The target is a HIT (histidine triad) domain-containing protein from Deinococcus. Its site consists mostly of loops, together with a short helix near the N-terminus, and the binder is an 87-residue minibinder that meets it with two helices.

Target sequence: MSGCIFCQIVAGDAPASMVAGNELAVAFLDIGAFTRGHTLVVPRRHAVTFTDLTPEEAAAMTALAQEVARAIQSSEVRGEGFNLWMANGAAAGQDVFHAHLHVFPRHAEDGVSVAVDALSPTRAELDEVAAGLRRALEPA

Starting binder sequence: SKKERKELQKALEEDLRDLNGSIPYLERGARVHRRMLKELEENGGEEAAEEIEEAKQFLKAAFDFYQKDKRDRKALKEMLAEVKRQN

A model of the two together, with the target as the first chain:
């Protein structure tokens, strides 16, 4: 019993407007699009978030997303720009727990916005966080 | 075994999580397409007939999937309740 709609789309069992694919990823139009041409790029394997992807899967998804963005720019749905967007985890707004990278064109006044209360860290606070991240990136 | 029942419980919980994500996705898609269909029917004239038919077919397929997922979620909740009672 598969509960994941994106797995079913990858398998061809659920309806979708397919755009493109490669060995490790597929692209299809989001049925609840933010803007016309809004495309999702997903791994063929049921990986939940970006950090669950293999390096090869992340590379394949990024390459496919680049191809999709170029196609958007060459088509009637081209915008003044485009976003790449990915929500990883419920706190970030992920609502389908199969990794998906949004690619969508943007126009002035397109109704898409992000509300952020930006922090104002000091240089010392930034350097402290950066040092912590460098330590976390070291091999065990 | 207890280990096998706990592994089954975790698998069912993951499937339930996935259904809980898929159902609202299908609902959102249906809502967007229903609005688009209404606009096409009001503003499109006869030249929009092909777009209207395609939108109706997509909406029906999405709704059928939505109904299937809701049935699967109900069944899965019942299975999970039974497994939890046995653990």
């Amino acid at each position: 019993m598969s509960g994941c709609i994106f797995c079913q789309i990858v398998a061809g069992d659920a309806p979708a407007s397919m755009v493109a694919g490669n060995e490790l990823a597929v692209a299809f139009l989001d049925i609840g699009a933010f803007t016309r041409g809004h495309t999702l790029v997903v791994p063929r394997r049921h990986a939940v978030t970006f950090t669950d992807l293999t390096p090869e899967e992340a590379a394949a998804m990024t390459a496919l997303a680049q191809e999709v963005a170029r196609a958007i720019q060459s088509s009637e749905v081209r915008g003044e720009g485009f976003n790449l967007w990915m929500a990883n985890g419920a706190a970030a707004g992920q609502d389908v727990f199969h990794a998906h990278l949004h690619v969508f064109p943007r126009h002035a006044e397109d109704g898409v916005s992000v509300a952020v209360d930006a922090l104002s860290p000091t240089r010392a606070e930034l350097d402290e966080v950066a040092a912590g991240l460098r330590r976390a990136l070291e091999p065990a | 075994s207890k280990k096998e029942r706990k592994e089954l419980q975790k698998a069912l919980e993951e499937d339930l999580r996935d259904l809980n994500g898929s159902i609202p996705y299908l609902e959102r898609g249906a809502r967007v397409h229903r609005r688009m269909l209404k606009e096409l029917e009001e503003n499109g004239g006869e030249e929009a007939a092909e777009e209207i038919e395609e939108a109706k077919q997509f909406l029906k397929a999405a709704f059928d999937f939505y109904q299937k997922d809701k049935r699967d979620r109900k069944a899965l909740k019942e299975m999970l309740a039974e497994v939890k009672r046995q653990n």

All structures and outcomes here are computed, so each verdict reflects a prediction about the interface and not a measured affinity.

At the start, binder helix 1 lies against target Gly3 to Phe6, Ile31, Val96 and Phe97. Helix 2 meets target Met1, Gln8, Asp13 to Pro15, and Ile31. Every edit is to the binder, and each candidate is built on, and compared with, the best design so far.

The first candidate, F65D, replaces a helix 2 phenylalanine that rests against target Gln8, Asp13, Ala14 and Pro15. Predicted affinity decreases, and Phe65 stays. The model cannot place this variant reliably, but the edit probably costs a broad packing surface while bringing a negative charge near target Asp13.

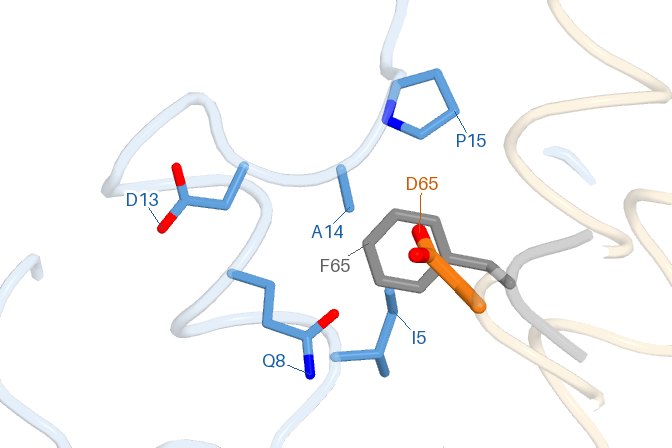
F65D beside target Ile5, Gln8 and Asp13 to Pro15, with the old side chain gray, the new one orange and target residues blue. Throughout, dashed lines are the polar contacts of just the one model drawn; a bond that most other predictions lack is treated as absent in the text.

L19H/S22L alters helix 1, where Leu19 touches target Gly3 and shares a backbone hydrogen bond with it. Binder Ser22 contacts target Ile5 and hydrogen-bonds to the backbone of Gly3 and Ile5. By the model, this candidate is far less likely to bind, and it is dropped. No dependable pose emerges. Leucine lacks serine's hydroxyl and may crowd the target backbone, although the two edits' effects cannot be separated.

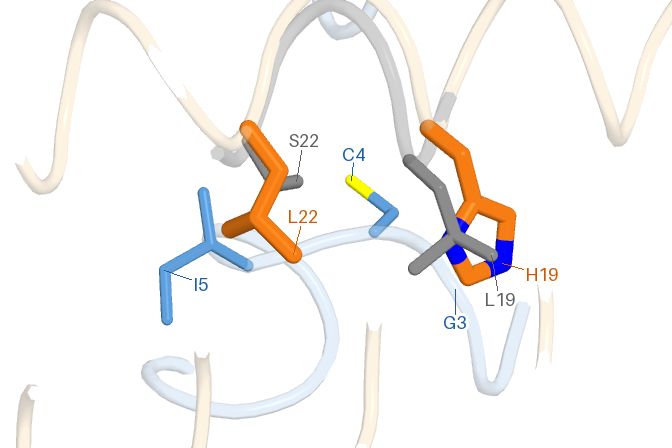
L19H/S22L with target Gly3, Cys4 and Ile5.

In F58W/D69M, both on helix 2, the original Phe58 contacts target Pro15 and Ile31, while Asp69 has no consistent partner. Predicted affinity increases, and both edits are carried forward. Trp58 meets the same two residues, Met69 reaches target Ile5, and binder Phe65 loses touch with target Asp13. The added nonpolar contact is a plausible cause, though either edit could contribute.

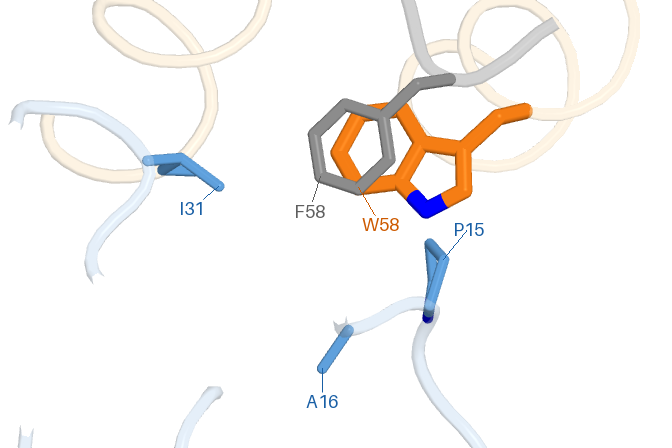
F58W with target Pro15, Ala16 and Ile31.

M69S then exchanges the methionine lying against target Ile5 for a small polar residue. The edit is expected to hurt, so Met69 is retained. Ser69 makes no lasting contact, which suggests that this position needs nonpolar length to reach the target.

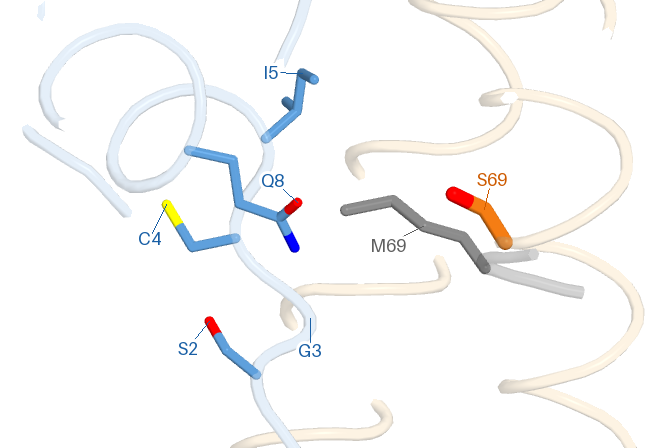
M69S with target Ser2 to Ile5 and Gln8.

L19M/Y25L changes the leucine at target Gly3 and a helix 1 tyrosine that spans target Ile5, Phe6, Ile31 and Val96. The pair is expected to reduce affinity and is not kept. Met19 preserves the contact and backbone bond with Gly3, but Leu25 holds only Val96. Elsewhere, binder Asp15 and Met69 pick up target Gly3, and binder Val32 meets target Ile31. Those gains apparently do not make up for the lost ring, though the edit at 25 is not tested alone.

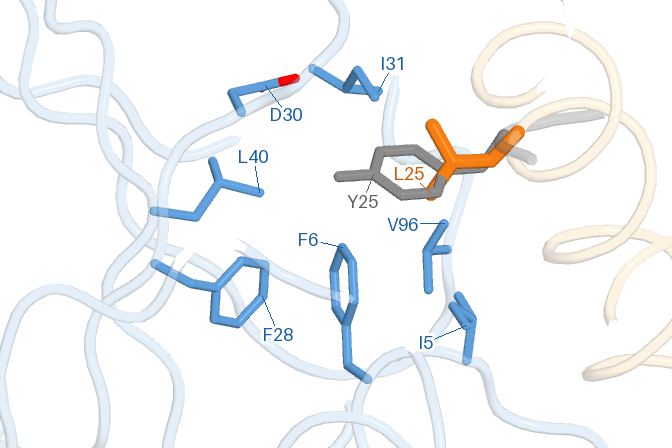
Y25L among target Ile5, Phe6, Phe28, Asp30, Ile31, Leu40 and Val96.

G21A adds a methyl group to a helix 1 glycine that only grazes target Asp95 and Val96. The model rates this candidate more likely to bind, making it the best design so far. Ala21 sits against target Phe97. It probably fills a small gap, and alanine also suits a helix better than glycine does.

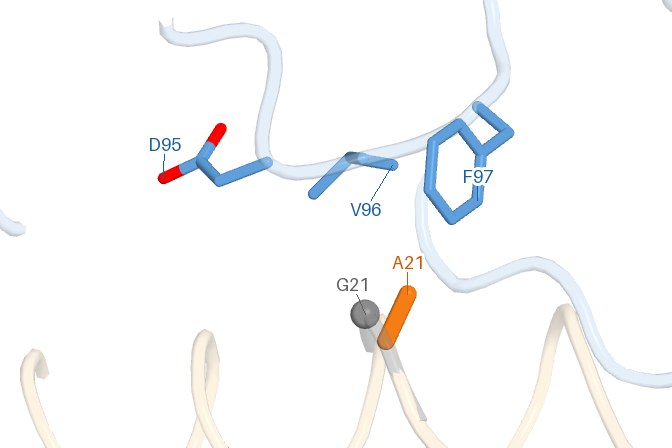
G21A with target Asp95, Val96 and Phe97.

L19T/F65D replaces the leucine bonded to target Gly3 and the phenylalanine now covering target Ile5, Gln8, Ala14 and Pro15. Predicted affinity decreases sharply, and neither edit is kept. Thr19 hardly reaches Gly3, and Asp65 only brushes Pro15. Binder Tyr25 also loses a hydrogen bond to target Asp30, while binder Trp58 and Ala61 part from target Ile31 and Pro15, respectively. Disturbing both helices seems to loosen the wider interface.

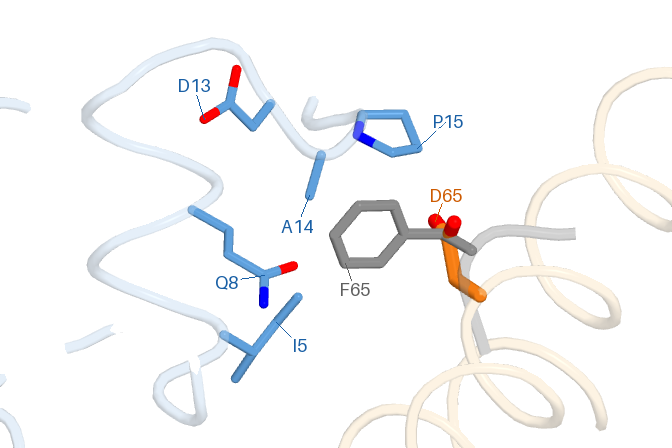
F65D with target Ile5, Gln8 and Asp13 to Pro15.

D18T/L26R edits helix 1 at Asp18, which lies on target Gly3 and Cys4, and at Leu26, which touches target Ile5. The combination is expected to hurt greatly and is discarded. Without a trustworthy pose, the reason is uncertain. A charged arginine may fit poorly beside Ile5, and the branched threonine may strain the helix.

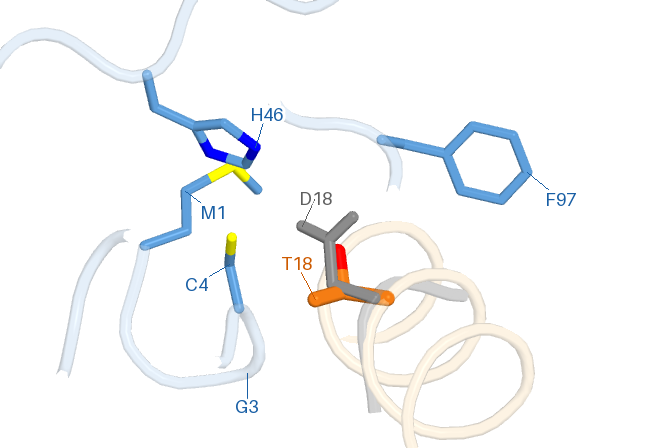
D18T, laid onto the earlier design's pose, with target Met1, Gly3, Cys4, His46 and Phe97.

F65M puts a flexible nonpolar chain in place of the ring on target Ile5, Gln8, Ala14 and Pro15. Predicted affinity is essentially unchanged, and Phe65 remains. Met65 contacts target Gln8, Asp13 and Ala14, while binder Tyr25 loses target Asp30 and Val96, and binder Trp58 loses target Ile31. Methionine may be long enough to stand in for the ring, but the contacts do not explain why those losses are tolerated.

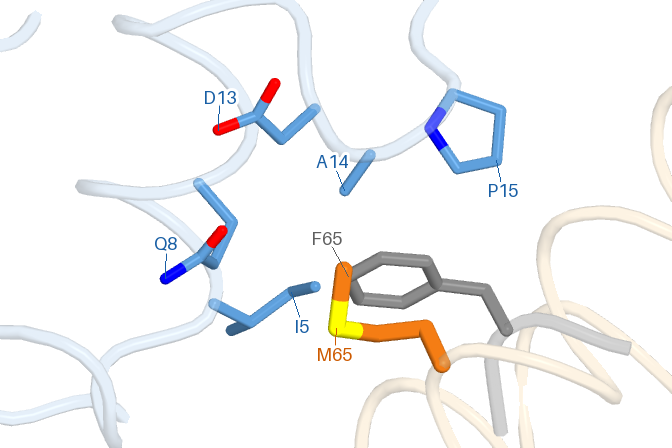
F65M with target Ile5, Gln8 and Asp13 to Pro15.

A21I enlarges the alanine next to target Phe97. This candidate is less likely to bind, by the model, and Ala21 stays. Ile21 touches both target Val96 and Phe97, but binder Tyr25 gives up target Asp30 and Val96, and binder Arg28 loses a salt bridge to target Asp95. The bulkier side chain may gain its contact at its neighbours' expense.

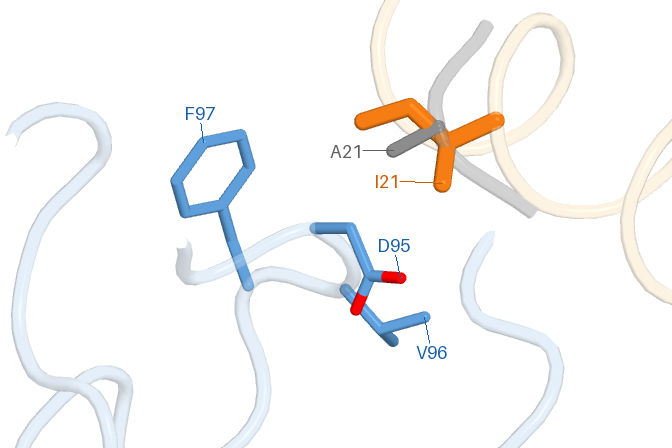
A21I with target Asp95, Val96 and Phe97.

H33Q/W58F changes a helix 1 histidine and restores the original residue at 58; both outgoing side chains contact target Ile31. The edits are expected to enhance affinity and enter the best design so far. Gln33 hydrogen-bonds to the backbone of Ile31, and Phe58 covers target Pro15, Ala16 and Ile31. The new bond, a closer fit of the smaller ring, or both could be responsible.

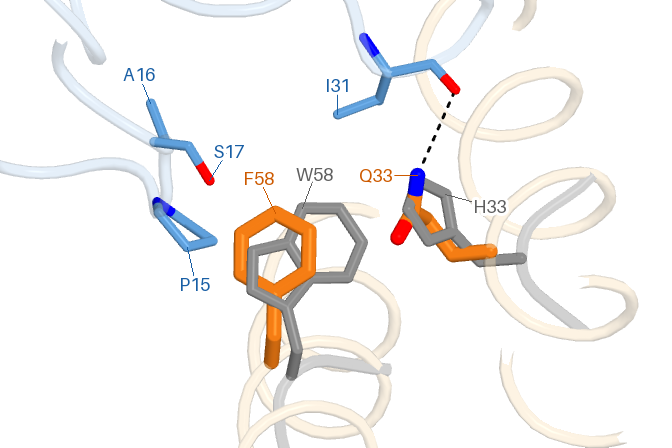
H33Q/W58F with target Pro15, Ala16, Ser17 and Ile31.

F65L tries a shorter, branched side chain in place of the ring that contacts target Ile5, Gln8, Ala14 and Pro15. Predicted affinity decreases, so the edit is set aside. Leu65 keeps only Ala14. Binder Asp72 gains target Met1, but binder Leu26 and Met69 lose target Ile5 and Gly3, respectively. Nonpolar character alone appears insufficient without the reach of phenylalanine or methionine.

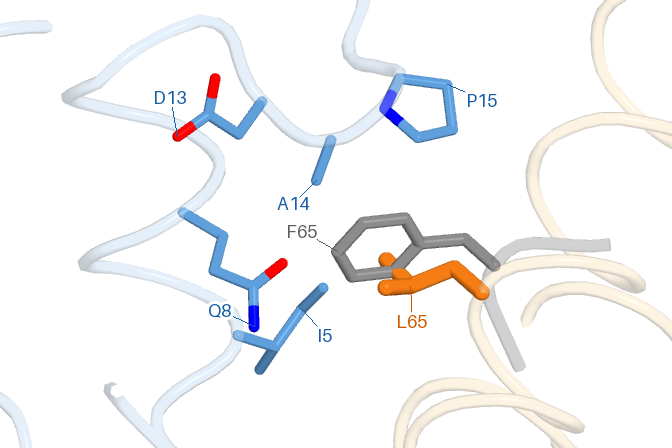
F65L with target Ile5, Gln8 and Asp13 to Pro15.

A21I recurs on the updated design, where Ala21 still adjoins target Phe97. It is again expected to reduce affinity and is not adopted. Ile21 meets target Val96 and Phe97, and this time binder Arg17 loses its contact with Phe97. Both results are consistent with limited room at this position.

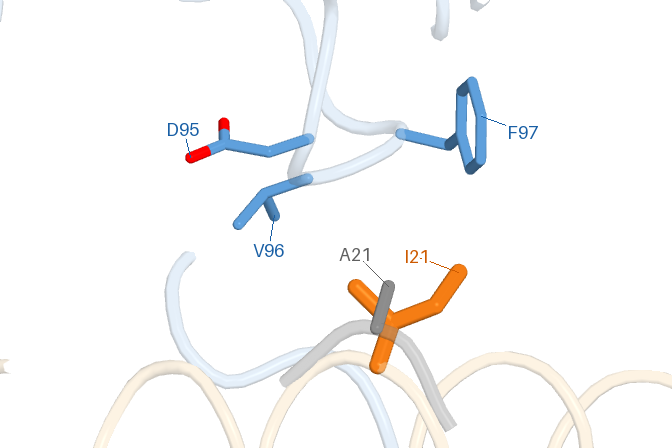
A21I beside target Asp95, Val96 and Phe97.

F65N substitutes a small amide for the ring against target Ile5, Gln8, Ala14 and Pro15. The model finds binding less likely, and Phe65 is kept. Asn65 forms a hydrogen bond to target Gln8, but the ring's packing is gone, and binder Met69 leaves target Gly3. The polar bond seems a poor exchange for that surface.

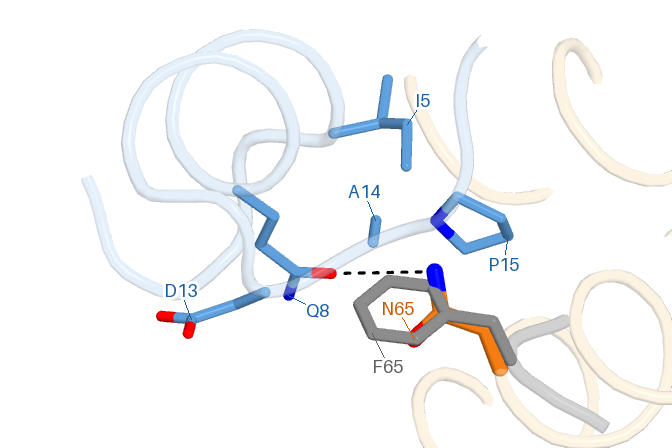
F65N with target Ile5, Gln8 and Asp13 to Pro15.

A62L extends a helix 2 alanine that scarcely reaches target Pro15. The edit is expected to help and is carried forward. Leu62 settles against Pro15, and binder Phe65 regains target Asp13. The longer side chain probably covers more of the proline's nonpolar ring.

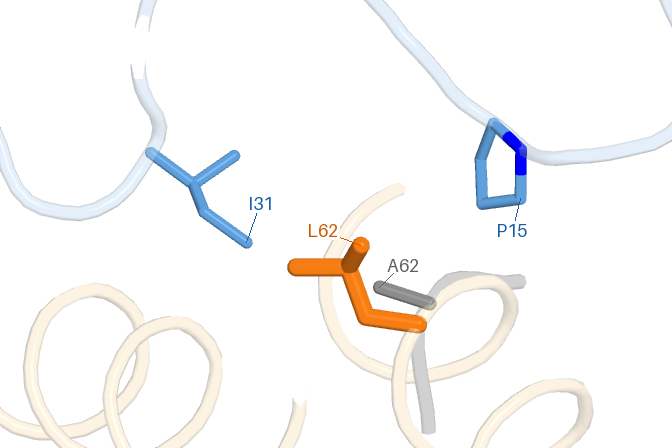
A62L with target Pro15 and Ile31.

A61E introduces a charge at the adjacent alanine, which also contacts target Pro15. Predicted affinity stays about level, and Ala61 is retained. Glu61 still touches Pro15, perhaps through the nonpolar base of its side chain, with the carboxylate facing solvent.

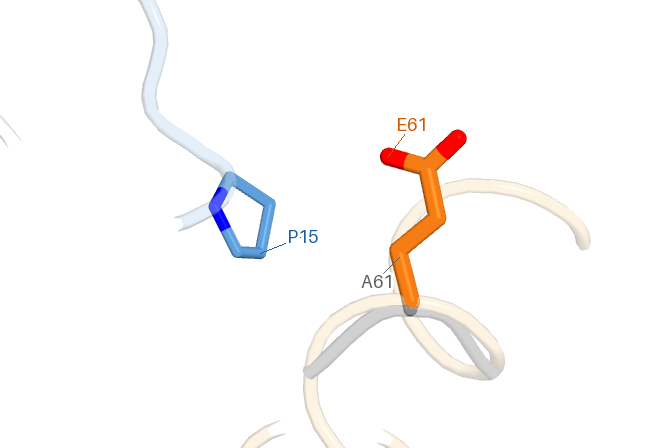
A61E with target Pro15.

The best design overall is the A62L candidate, which differs from the start by G21A/H33Q/A62L/D69M. By the model it is far more likely to bind than the starting design, and its interface is predicted with confidence.

Final binder sequence: SKKERKELQKALEEDLRDLNASIPYLERGARVQRRMLKELEENGGEEAAEEIEEAKQFLKALFDFYQKMKRDRKALKEMLAEVKRQN

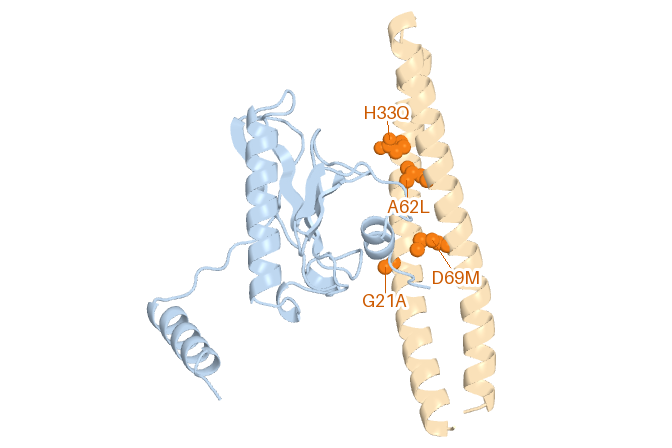
The final complex, with the target pale blue, the binder pale orange and side chains that differ from the start as orange spheres.

On binder helix 1, the predictions favor a close fit to the target's N-terminal segment. Leu19 and Ser22 hydrogen-bond to its backbone, flanked by Asp18 and Leu26, while aromatic Tyr25 spans target Ile5, Phe6, Ile31 and Val96 and bonds to Asp30. These binder positions are edited only in pairs, so their individual weights are uncertain. Binder position 21 favors alanine over glycine or isoleucine beside target Phe97. Binder Arg28 and Gln33 add polar links to target Asp95 and the Ile31 backbone, though neither is tested alone.

On helix 2, the predictions favor nonpolar cover around target Pro15, supplied by binder Phe58, Leu62 and Phe65, and a long nonpolar side chain such as methionine at 69. Methionine is tolerated at binder position 65, as is glutamate at 61. They argue against short or polar residues at 65, serine at 69, branched bulk at 21, and edits that give up the Tyr25 ring or the hydrogen bonds to the target backbone.